A nanobody against the helix and loop surface of a PemK/MazF-family toxin

The target was a bacterial toxin of the PemK/MazF family, the toxin half of a type II toxin-antitoxin system. The site on it poses a mixed chemical problem. The helix residues W93, Q94 and G95 set an aromatic ring beside a polar amide and a bare glycine. The loop from G97 to P101 offers the greasy side chains of L98 and L99, the positive charge of K100 and some exposed backbone. The strand residues L41 and Y118 lie at one edge, and D92 adds a negative charge. A binder must therefore cover nonpolar surface without leaving polar groups unpaired. No assay was run: the structures, and every effect on binding, are a model's predictions.

Target sequence: MTRPGLCSRTRPLLKTGTAKRMPSTTTGGTSMAYRRGDVVLLPFPFTDLSGVKTRPAVVVSVTGYEVSTGNIIVAQITGRMHATTTDHPLTDWQGAGLLKPSVVRAKLATLSPSLVQYKTGSLSSADLAGVDQCLRLALSL

The starting binder was a nanobody, numbered here sequentially along its chain.

Starting binder sequence: QVQLVESGGGLVQAGGSLRLSCAASGFTLSDGNAYWYRQAPGKEREWVAAILVVLGLTEYADSVKGRFTISRDNAKNTVYLQMNSLKPEDTAVYYCYVYDTGQYWGQGTQVTVSA

Here is the predicted structure of the unmutated complex.
Amino acid sequence: MTRPGLCSRTRPLLKTGTAKRMPSTTTGGTSMAYRRGDVVLLPFPFTDLSGVKTRPAVVVSVTGYEVSTGNIIVAQITGRMHATTTDHPLTDWQGAGLLKPSVVRAKLATLSPSLVQYKTGSLSSADLAGVDQCLRLALSL
Amino acid sequence: QVQLVESGGGLVQAGGSLRLSCAASGFTLSDGNAYWYRQAPGKEREWVAAILVVLGLTEYADSVKGRFTISRDNAKNTVYLQMNSLKPEDTAVYYCYVYDTGQYWGQGTQVTVSA
Repeated sequence: MTRPGLCSRTRPLLKTGTAKRMPSTTTGGTSMAYRRGDVVLLPFPFTDLSGVKTRPAVVVSVTGYEVSTGNIIVAQITGRMHATTTDHPLTDWQGAGLLKPSVVRAKLATLSPSLVQYKTGSLSSADLAGVDQCLRLALSL
Repeated sequence: QVQLVESGGGLVQAGGSLRLSCAASGFTLSDGNAYWYRQAPGKEREWVAAILVVLGLTEYADSVKGRFTISRDNAKNTVYLQMNSLKPEDTAVYYCYVYDTGQYWGQGTQVTVSA
């Protein structure tokens, strides 16, 4: 049985009348809105704070991190295909719900799940394994 | 019963414009992403533009930025590609592609841009 208030595959986070792709806010709760490998859209301000642009990221925090901390850790996704040894070019970017060929960078942020605007999908197991390898390299783990 | 039907292709002189349509039936476009691809003779199929239909967010290949615009009309369950300032290099079969609960390709529509 899926947990109450969590995203499910049958309920888009942002689209359904009463159920959005946006997560339930976890407030000392037992619910978890996102899993490792989920691809989400988040608002990012312009450098000068003149506006906000929606950008993709992948959840990389361990399952259960959100329940214990109220937050998720995400890695930035970018369409710039300039990839270093710590970047992972996605092989199945369409299956992850991304709009263009994309790379996961080891650019991490800890964020409230309430900032998620939309869940586009999830990385394939192969791409998530590639991200894991790139994070191990970037963090010397 | 799921179908994507492209239309609007044809022959046009360089500098001209065309609007392609991709009408969906059997599913709702706003539940997923829509993409335009193209394939020139002898070349691999390449991505051209994409839209996250529910939010209207768009992305373009560098080769078409500023000339092509992807849009949608949710009431008509249709995605469009407005192609302006066409060049002979834009000559290709254009395909509509939708990723939702499955992968759906249209049959393609020919665009030919004469010098």

In its predicted complex, N33 and Y35 of CDR1 hydrogen-bonded to the backbone of the target's G97 and L98. CDR2 covered L99 and Y118, with E59 in a salt bridge to K100, while Y97 and Y99 of CDR3 lay on Q94. Framework residue W47 packed against W93, K100 and P101. This design was the first reference.

The first variant carried S30→H and Y35→R in CDR1 and L57→D in CDR2. S30 had no steady contact, Y35 packed on W93, Q94 and L99 besides its hydrogen bond to L98, and L57 only grazed L41, T54 and L99. Together, the three mutations were predicted to weaken binding greatly, and the reference was kept. The model settled on no reliable bound arrangement, perhaps because charge was placed against largely nonpolar surface.

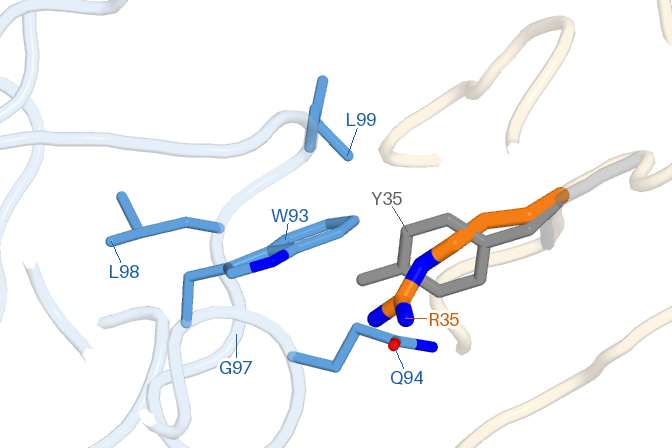
Y35→R laid onto the earlier design's pose, with the old side chain in gray, the new one in orange and target residues W93, Q94, G97, L98 and L99 in blue. Throughout, dashed lines are the polar contacts of just the one model drawn; the text goes by what most predictions agree on, which may be fewer bonds.

The next variant combined Y35→P with Y97→S and Y99→T in CDR3. Y97 had packed on Q94, and Y99 on Q94 and G95. The outcome of these mutations for engagement of the target was, by prediction, a large loss, so the reference stood. No trustworthy contacts remained to be read. Three aromatic rings had gone at once, which probably left too little surface to cover the helix.

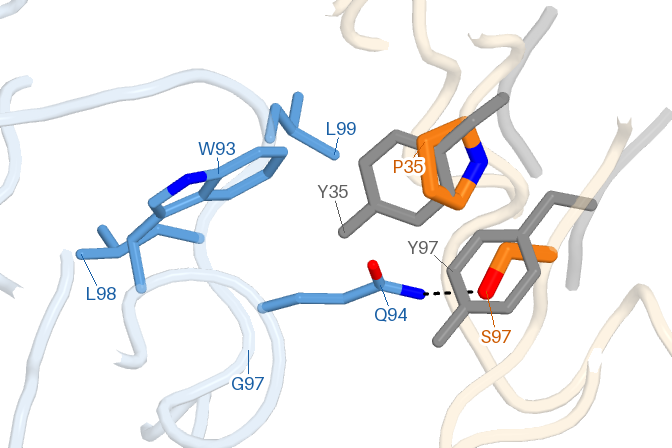
Y35→P and Y97→S near target residues W93, Q94, G97, L98 and L99.

V54→I, L55→R and Y99→V followed. V54 and L55, neighbors in CDR2, had both packed on Y118, and Y99 on Q94 and G95. Seemingly, this variant's predicted affinity for the target was far lower than that of the reference, which was retained. Its placement on the target was unresolved. A charge at 55 and a lost ring at 99 are both plausible causes, but they were not separated.

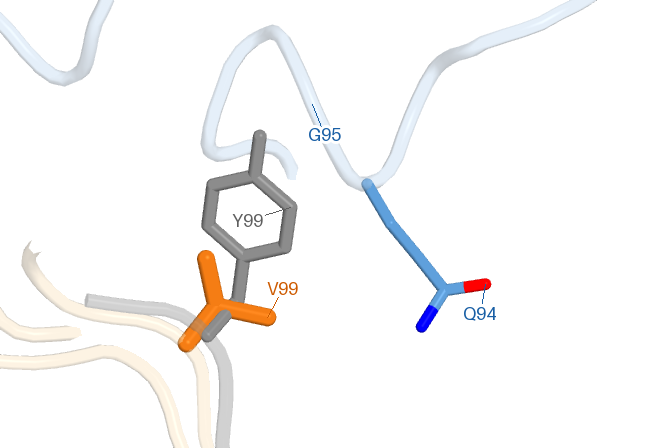
Y99→V laid onto the earlier design's pose, near target residues Q94 and G95.

Another variant paired V54→I and Y99→V with L52→F, a CDR2 position where leucine had packed on L99 and Y118. Now, when it came to this combination, predicted binding got much worse, and the reference was unchanged. Again no dependable pose emerged. The larger phenylalanine may have crowded the loop, though the shared mutations could equally be responsible.

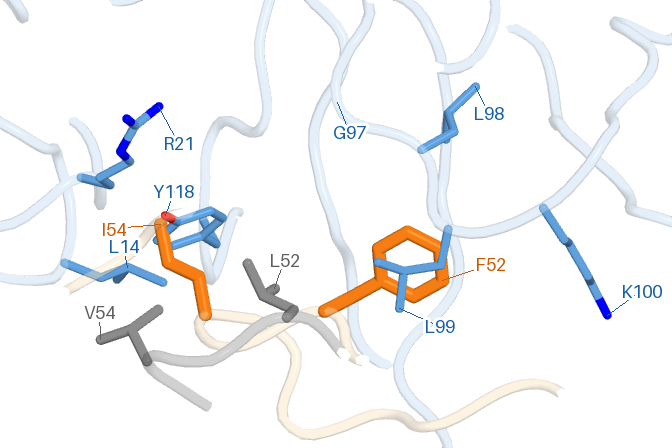
L52→F and V54→I laid onto the earlier design's pose, near target residues L14, R21, G97, L98, L99, K100 and Y118.

The binder was then changed by S30→N, N33→D and Y97→K. N33 had packed on L99 as well as hydrogen-bonding to the backbone of G97; Y97 had packed on Q94, and S30 had touched nothing steadily. What followed for predicted binding was severe impairment, and the reference remained in place. The model gave no interface firm enough to interpret. The new charges at 33 and 97 probably suited the neutral surface there poorly.

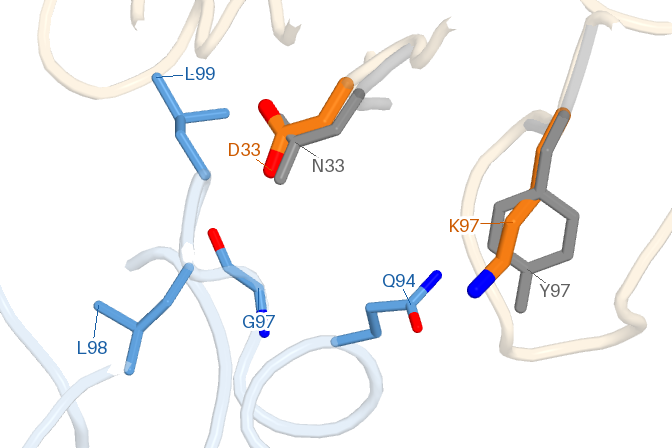
N33→D and Y97→K laid onto the earlier design's pose, near target residues Q94, G97, L98 and L99.

N33→D was tried again with D31→T, at a CDR1 position without steady contact, and L55→Y, where leucine had packed on Y118. Carrying these mutations, the binder was, in relation to the reference, badly impaired in predicted binding, and it was set aside. The bound state could not be defined. The charge at 33 is a recurring suspect, but the bulkier tyrosine at 55 may also have contributed.

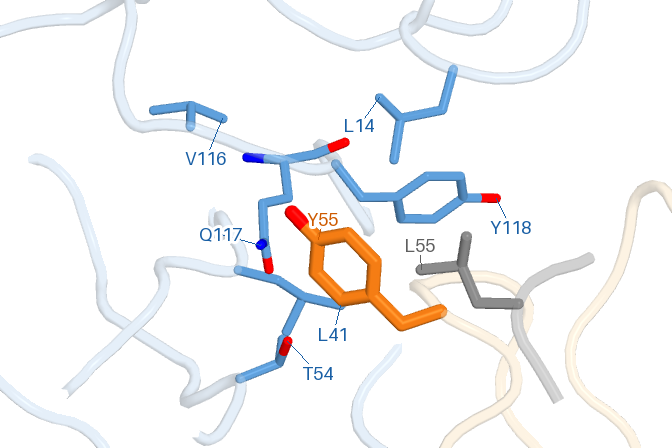
L55→Y laid onto the earlier design's pose, near target residues L14, L41, T54, V116, Q117 and Y118.

D31→G, L55→I and Y97→M made up the next variant. D31 had no steady contact, L55 packed on Y118 and Y97 on Q94. The combination was predicted to improve binding, and it became the new reference. I55 and M97 kept the contacts of their predecessors, while the pose shifted so that W47 gained a hydrogen bond to the backbone of L99 and, with L57, packed on that leucine. The gain probably reflects this added nonpolar contact, although no single mutation can be credited.

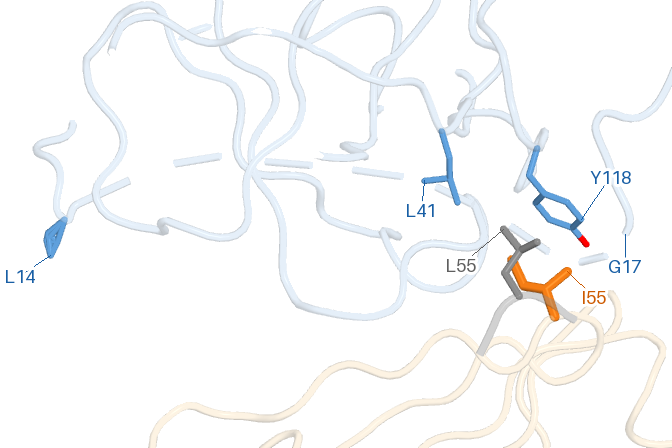
L55→I near target residues L14, G17, L41 and Y118.

On this reference, N33→G removed the side chain that bonded to G97 and packed on L99, and I55→Y replaced the isoleucine on Y118. The outcome of the pair for engagement of the target was a large predicted loss, and the reference was kept. The model found no convincing placement. Glycine has no side chain with which to hold G97, a likely part of the failure.

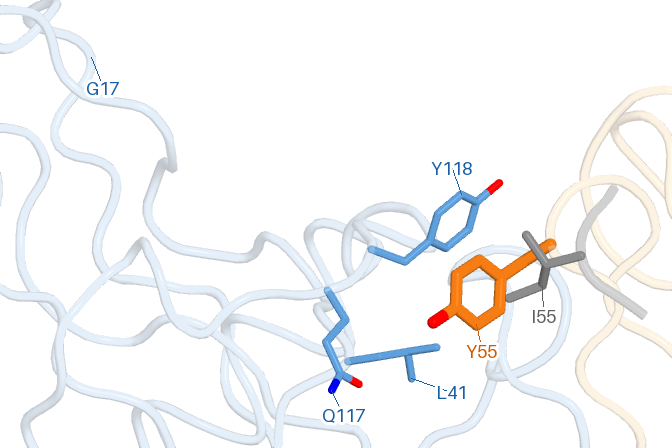
I55→Y near target residues G17, L41, Q117 and Y118.

V54→D and I55→L changed two residues that both packed on Y118. Seemingly, this variant's predicted affinity for the target was higher than that of the reference, and it took over that role. D54 still packed on Y118 and now hydrogen-bonded to it, while L55 held its nonpolar contact. The shifted pose lost the recent W47 and L57 contacts with L99, so the new polar contact probably helped to compensate.

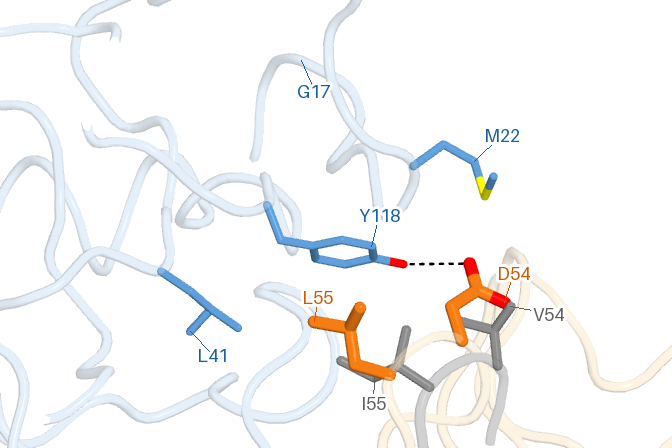
V54→D and I55→L near target residues G17, M22, L41 and Y118.

G31→D, Y99→R and Q103→E came next. G31 touched nothing steadily, Y99 packed on Q94 and G95, and Q103 in CDR3 only brushed Q94. Now, when it came to this set, predicted binding got much worse, and the reference stayed. No clear pose was obtained. Several charges had been added at once, and some may have lacked partners.

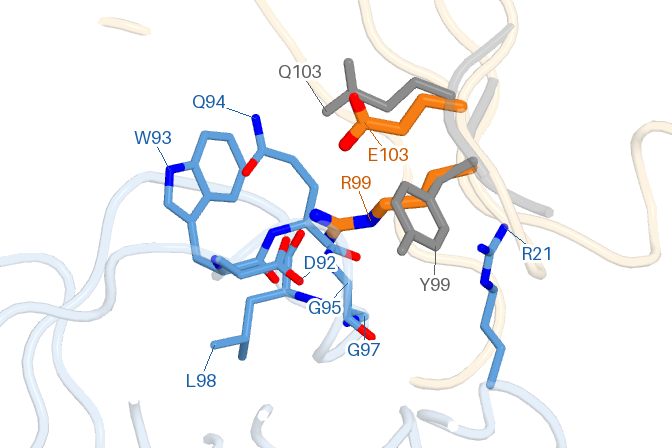
Y99→R and Q103→E laid onto the earlier design's pose, near target residues R21, D92, W93, Q94, G95, G97 and L98.

The binder was next changed by Y35→F, L55→G and Y99→L, affecting the contacts with W93, Q94, L98 and L99, with Y118, and with Q94 and G95 respectively. What followed for predicted binding was heavy impairment, leaving the reference in force. The complex was not resolved. Phenylalanine keeps the ring of tyrosine but cannot make its side-chain hydrogen bond to L98, a probable cost shared with the other two changes.

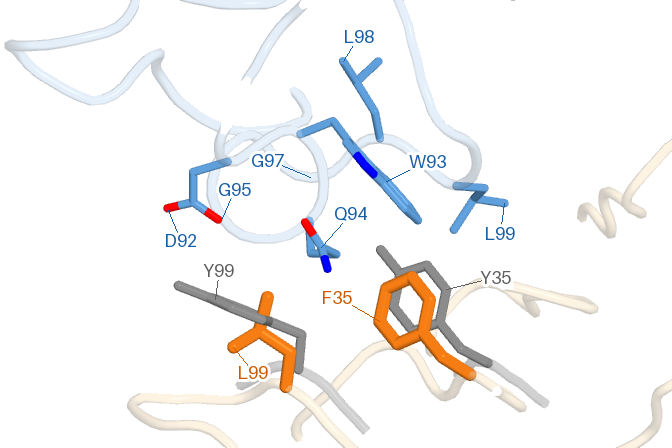
Y35→F and Y99→L near target residues D92, W93, Q94, G95, G97, L98 and L99.

Y99→L returned with G31→T and I51→V, the latter at a CDR2 position that scarcely met L99. Carrying these mutations, the binder was, in relation to the reference, greatly impaired in predicted binding, and it was not adopted. Its pose was too uncertain to yield contacts. Since 31 and 51 contributed little contact, the loss of the aromatic ring at 99 is the likelier cause, though not an isolated one.

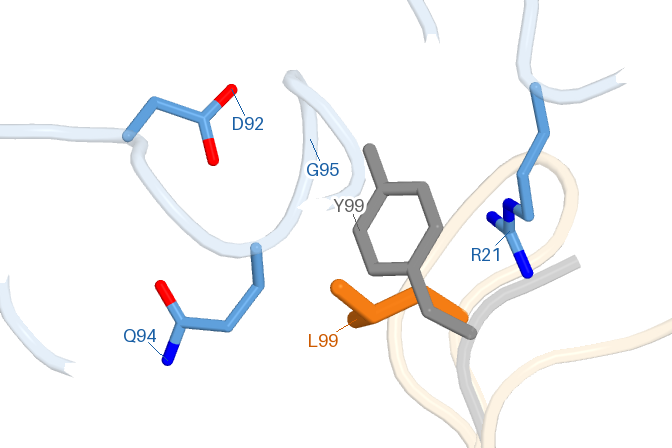
Y99→L laid onto the earlier design's pose, near target residues R21, D92, Q94 and G95.

L55→V, E59→Q and D100→E followed. L55 packed on Y118; E59, also in CDR2, packed on L99 and K100 and formed a salt bridge with K100; D100 in CDR3 had no steady contact. Together they were predicted to weaken binding greatly, and the reference held. V55 still met Y118, and W47 regained its hydrogen bond to the backbone of L99. Q59, however, kept only a hydrogen bond to K100, and the lost charge pairing probably mattered.

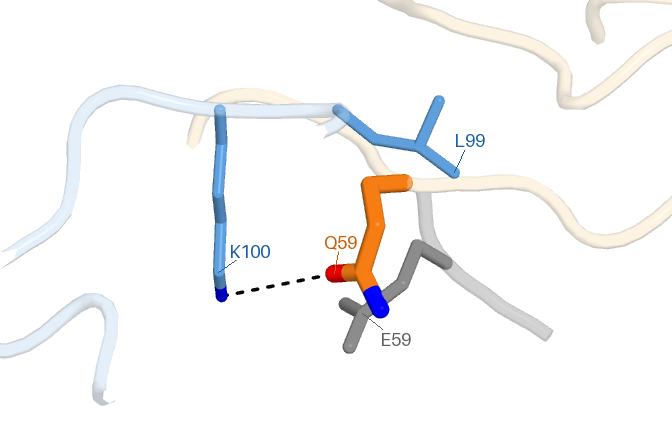
E59→Q near target residues L99 and K100.

D100→E was then combined with Y35→V, which replaced the tyrosine on W93, Q94, L98 and L99. The outcome for engagement of the target was a large predicted loss, and the reference did not change. No reliable interface formed. Valine offers neither an aromatic ring nor a side-chain hydrogen bond, which likely explains much of the fall.

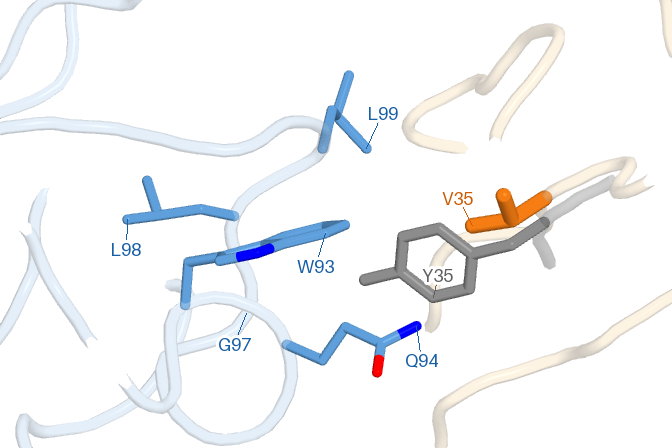
Y35→V near target residues W93, Q94, G97, L98 and L99.

L52→V, T58→I and T101→A were introduced together. L52 packed on L99 and Y118, T58 of CDR2 lightly met L99, and T101 of CDR3 had no steady contact. Seemingly, this variant's predicted affinity was far lower than that of the reference, which was kept. V52 reached only L99, D54 lost its contacts with Y118, and W47 recovered its bond to the backbone of L99. These modest changes do not fully explain so large a fall.

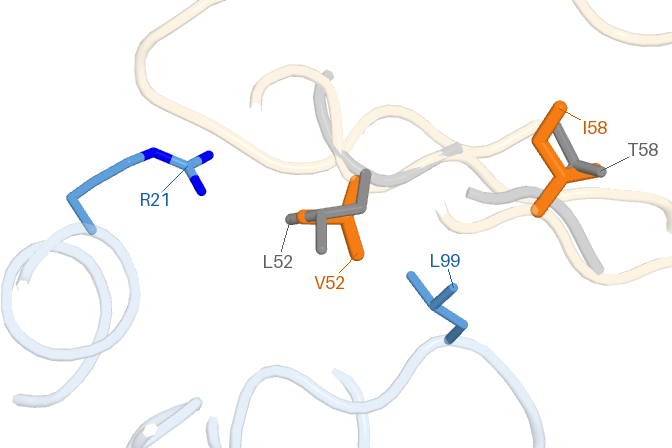
L52→V and T58→I, with the old binder laid onto the new pose, near target residues R21 and L99.

The following variant carried L52→S, Y99→R and D100→T. L52 packed on L99 and Y118, Y99 on Q94 and G95, and D100 on nothing steadily. Now, when it came to this set, predicted binding got better, and the variant became the reference. S52 kept L99 but not Y118, and D54 again lost Y118. R99 stayed on Q94 and G95 and added a salt bridge with D92; this pairing of opposite charges is the likeliest source of the gain, though it was not tested alone.

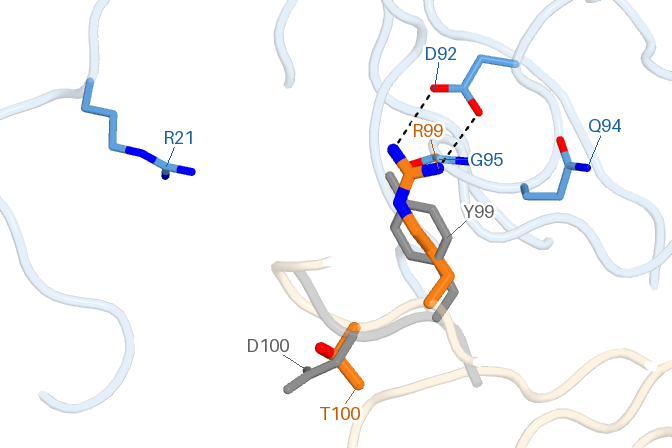
Y99→R and D100→T near target residues R21, D92, Q94 and G95.

Finally, the binder was changed by Y35→I, I51→V and R99→L. Y35 held W93, Q94, L98 and L99, I51 barely met L99, and R99 paired with D92 while packing on Q94 and G95. What followed for predicted binding was severe impairment, and the reference survived. I35 kept W93 and Q94 but lost L98 and L99; L99 of the binder kept Q94 and G95 but, being uncharged, lost D92. Both losses probably counted.

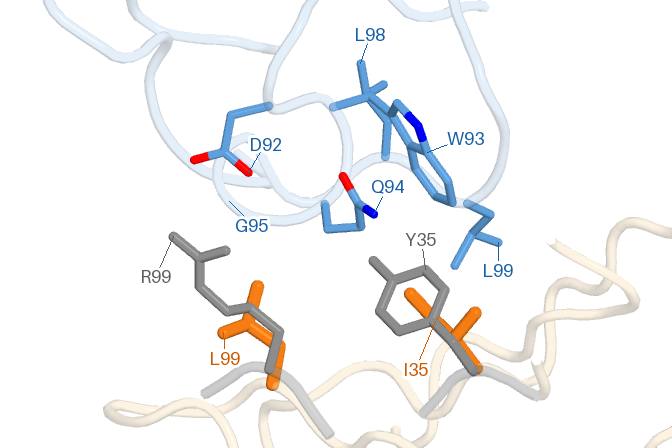
Y35→I and R99→L near target residues D92, W93, Q94, G95, L98 and L99.

The best design was thus the variant with L52→S, Y99→R and D100→T, built on the earlier gains. It was predicted to bind far better than the starting binder, from which it differs by D31→G, L52→S, V54→D, Y97→M, Y99→R and D100→T.

Final binder sequence: QVQLVESGGGLVQAGGSLRLSCAASGFTLSGGNAYWYRQAPGKEREWVAAISVDLGLTEYADSVKGRFTISRDNAKNTVYLQMNSLKPEDTAVYYCMVRTTGQYWGQGTQVTVSA

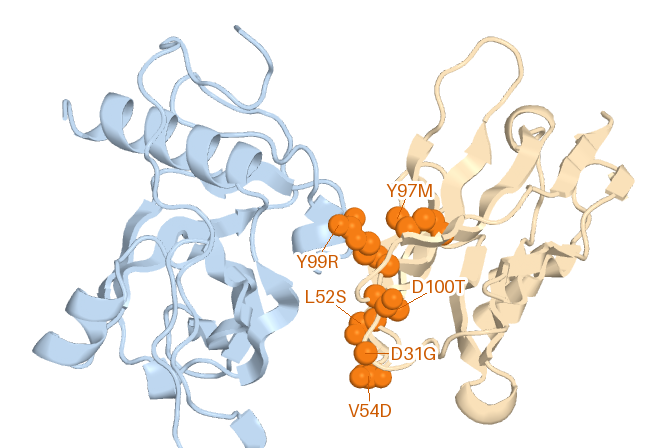
The whole final complex, with the target in pale blue, the binder in pale orange and the side chains that differ from the start as orange spheres.

The predictions favor a binder that keeps tyrosine at 35, where ring and hydrogen bond serve W93, Q94, L98 and L99, and asparagine at 33 for G97 and L99. Every variant altering either residue fell, though always in company. Glutamate at 59 is favored to pair with K100, and W47, never mutated, to cover W93, K100 and P101. Position 55 calls for leucine or isoleucine against Y118; tyrosine, arginine, glycine and valine appeared only in weaker variants. At 97, methionine suits Q94, whereas serine and lysine accompanied losses. Arginine at 99 can reach D92 while covering Q94 and G95, but it also appeared in a failed variant, so its value seems to depend on its surroundings. Position 52 accepted serine, and 54 accepted aspartate, whose contact with Y118 did not last into the final design. What is best avoided is charge at 33 or 35, loss of the ring at 35, and loss of the charge at 59.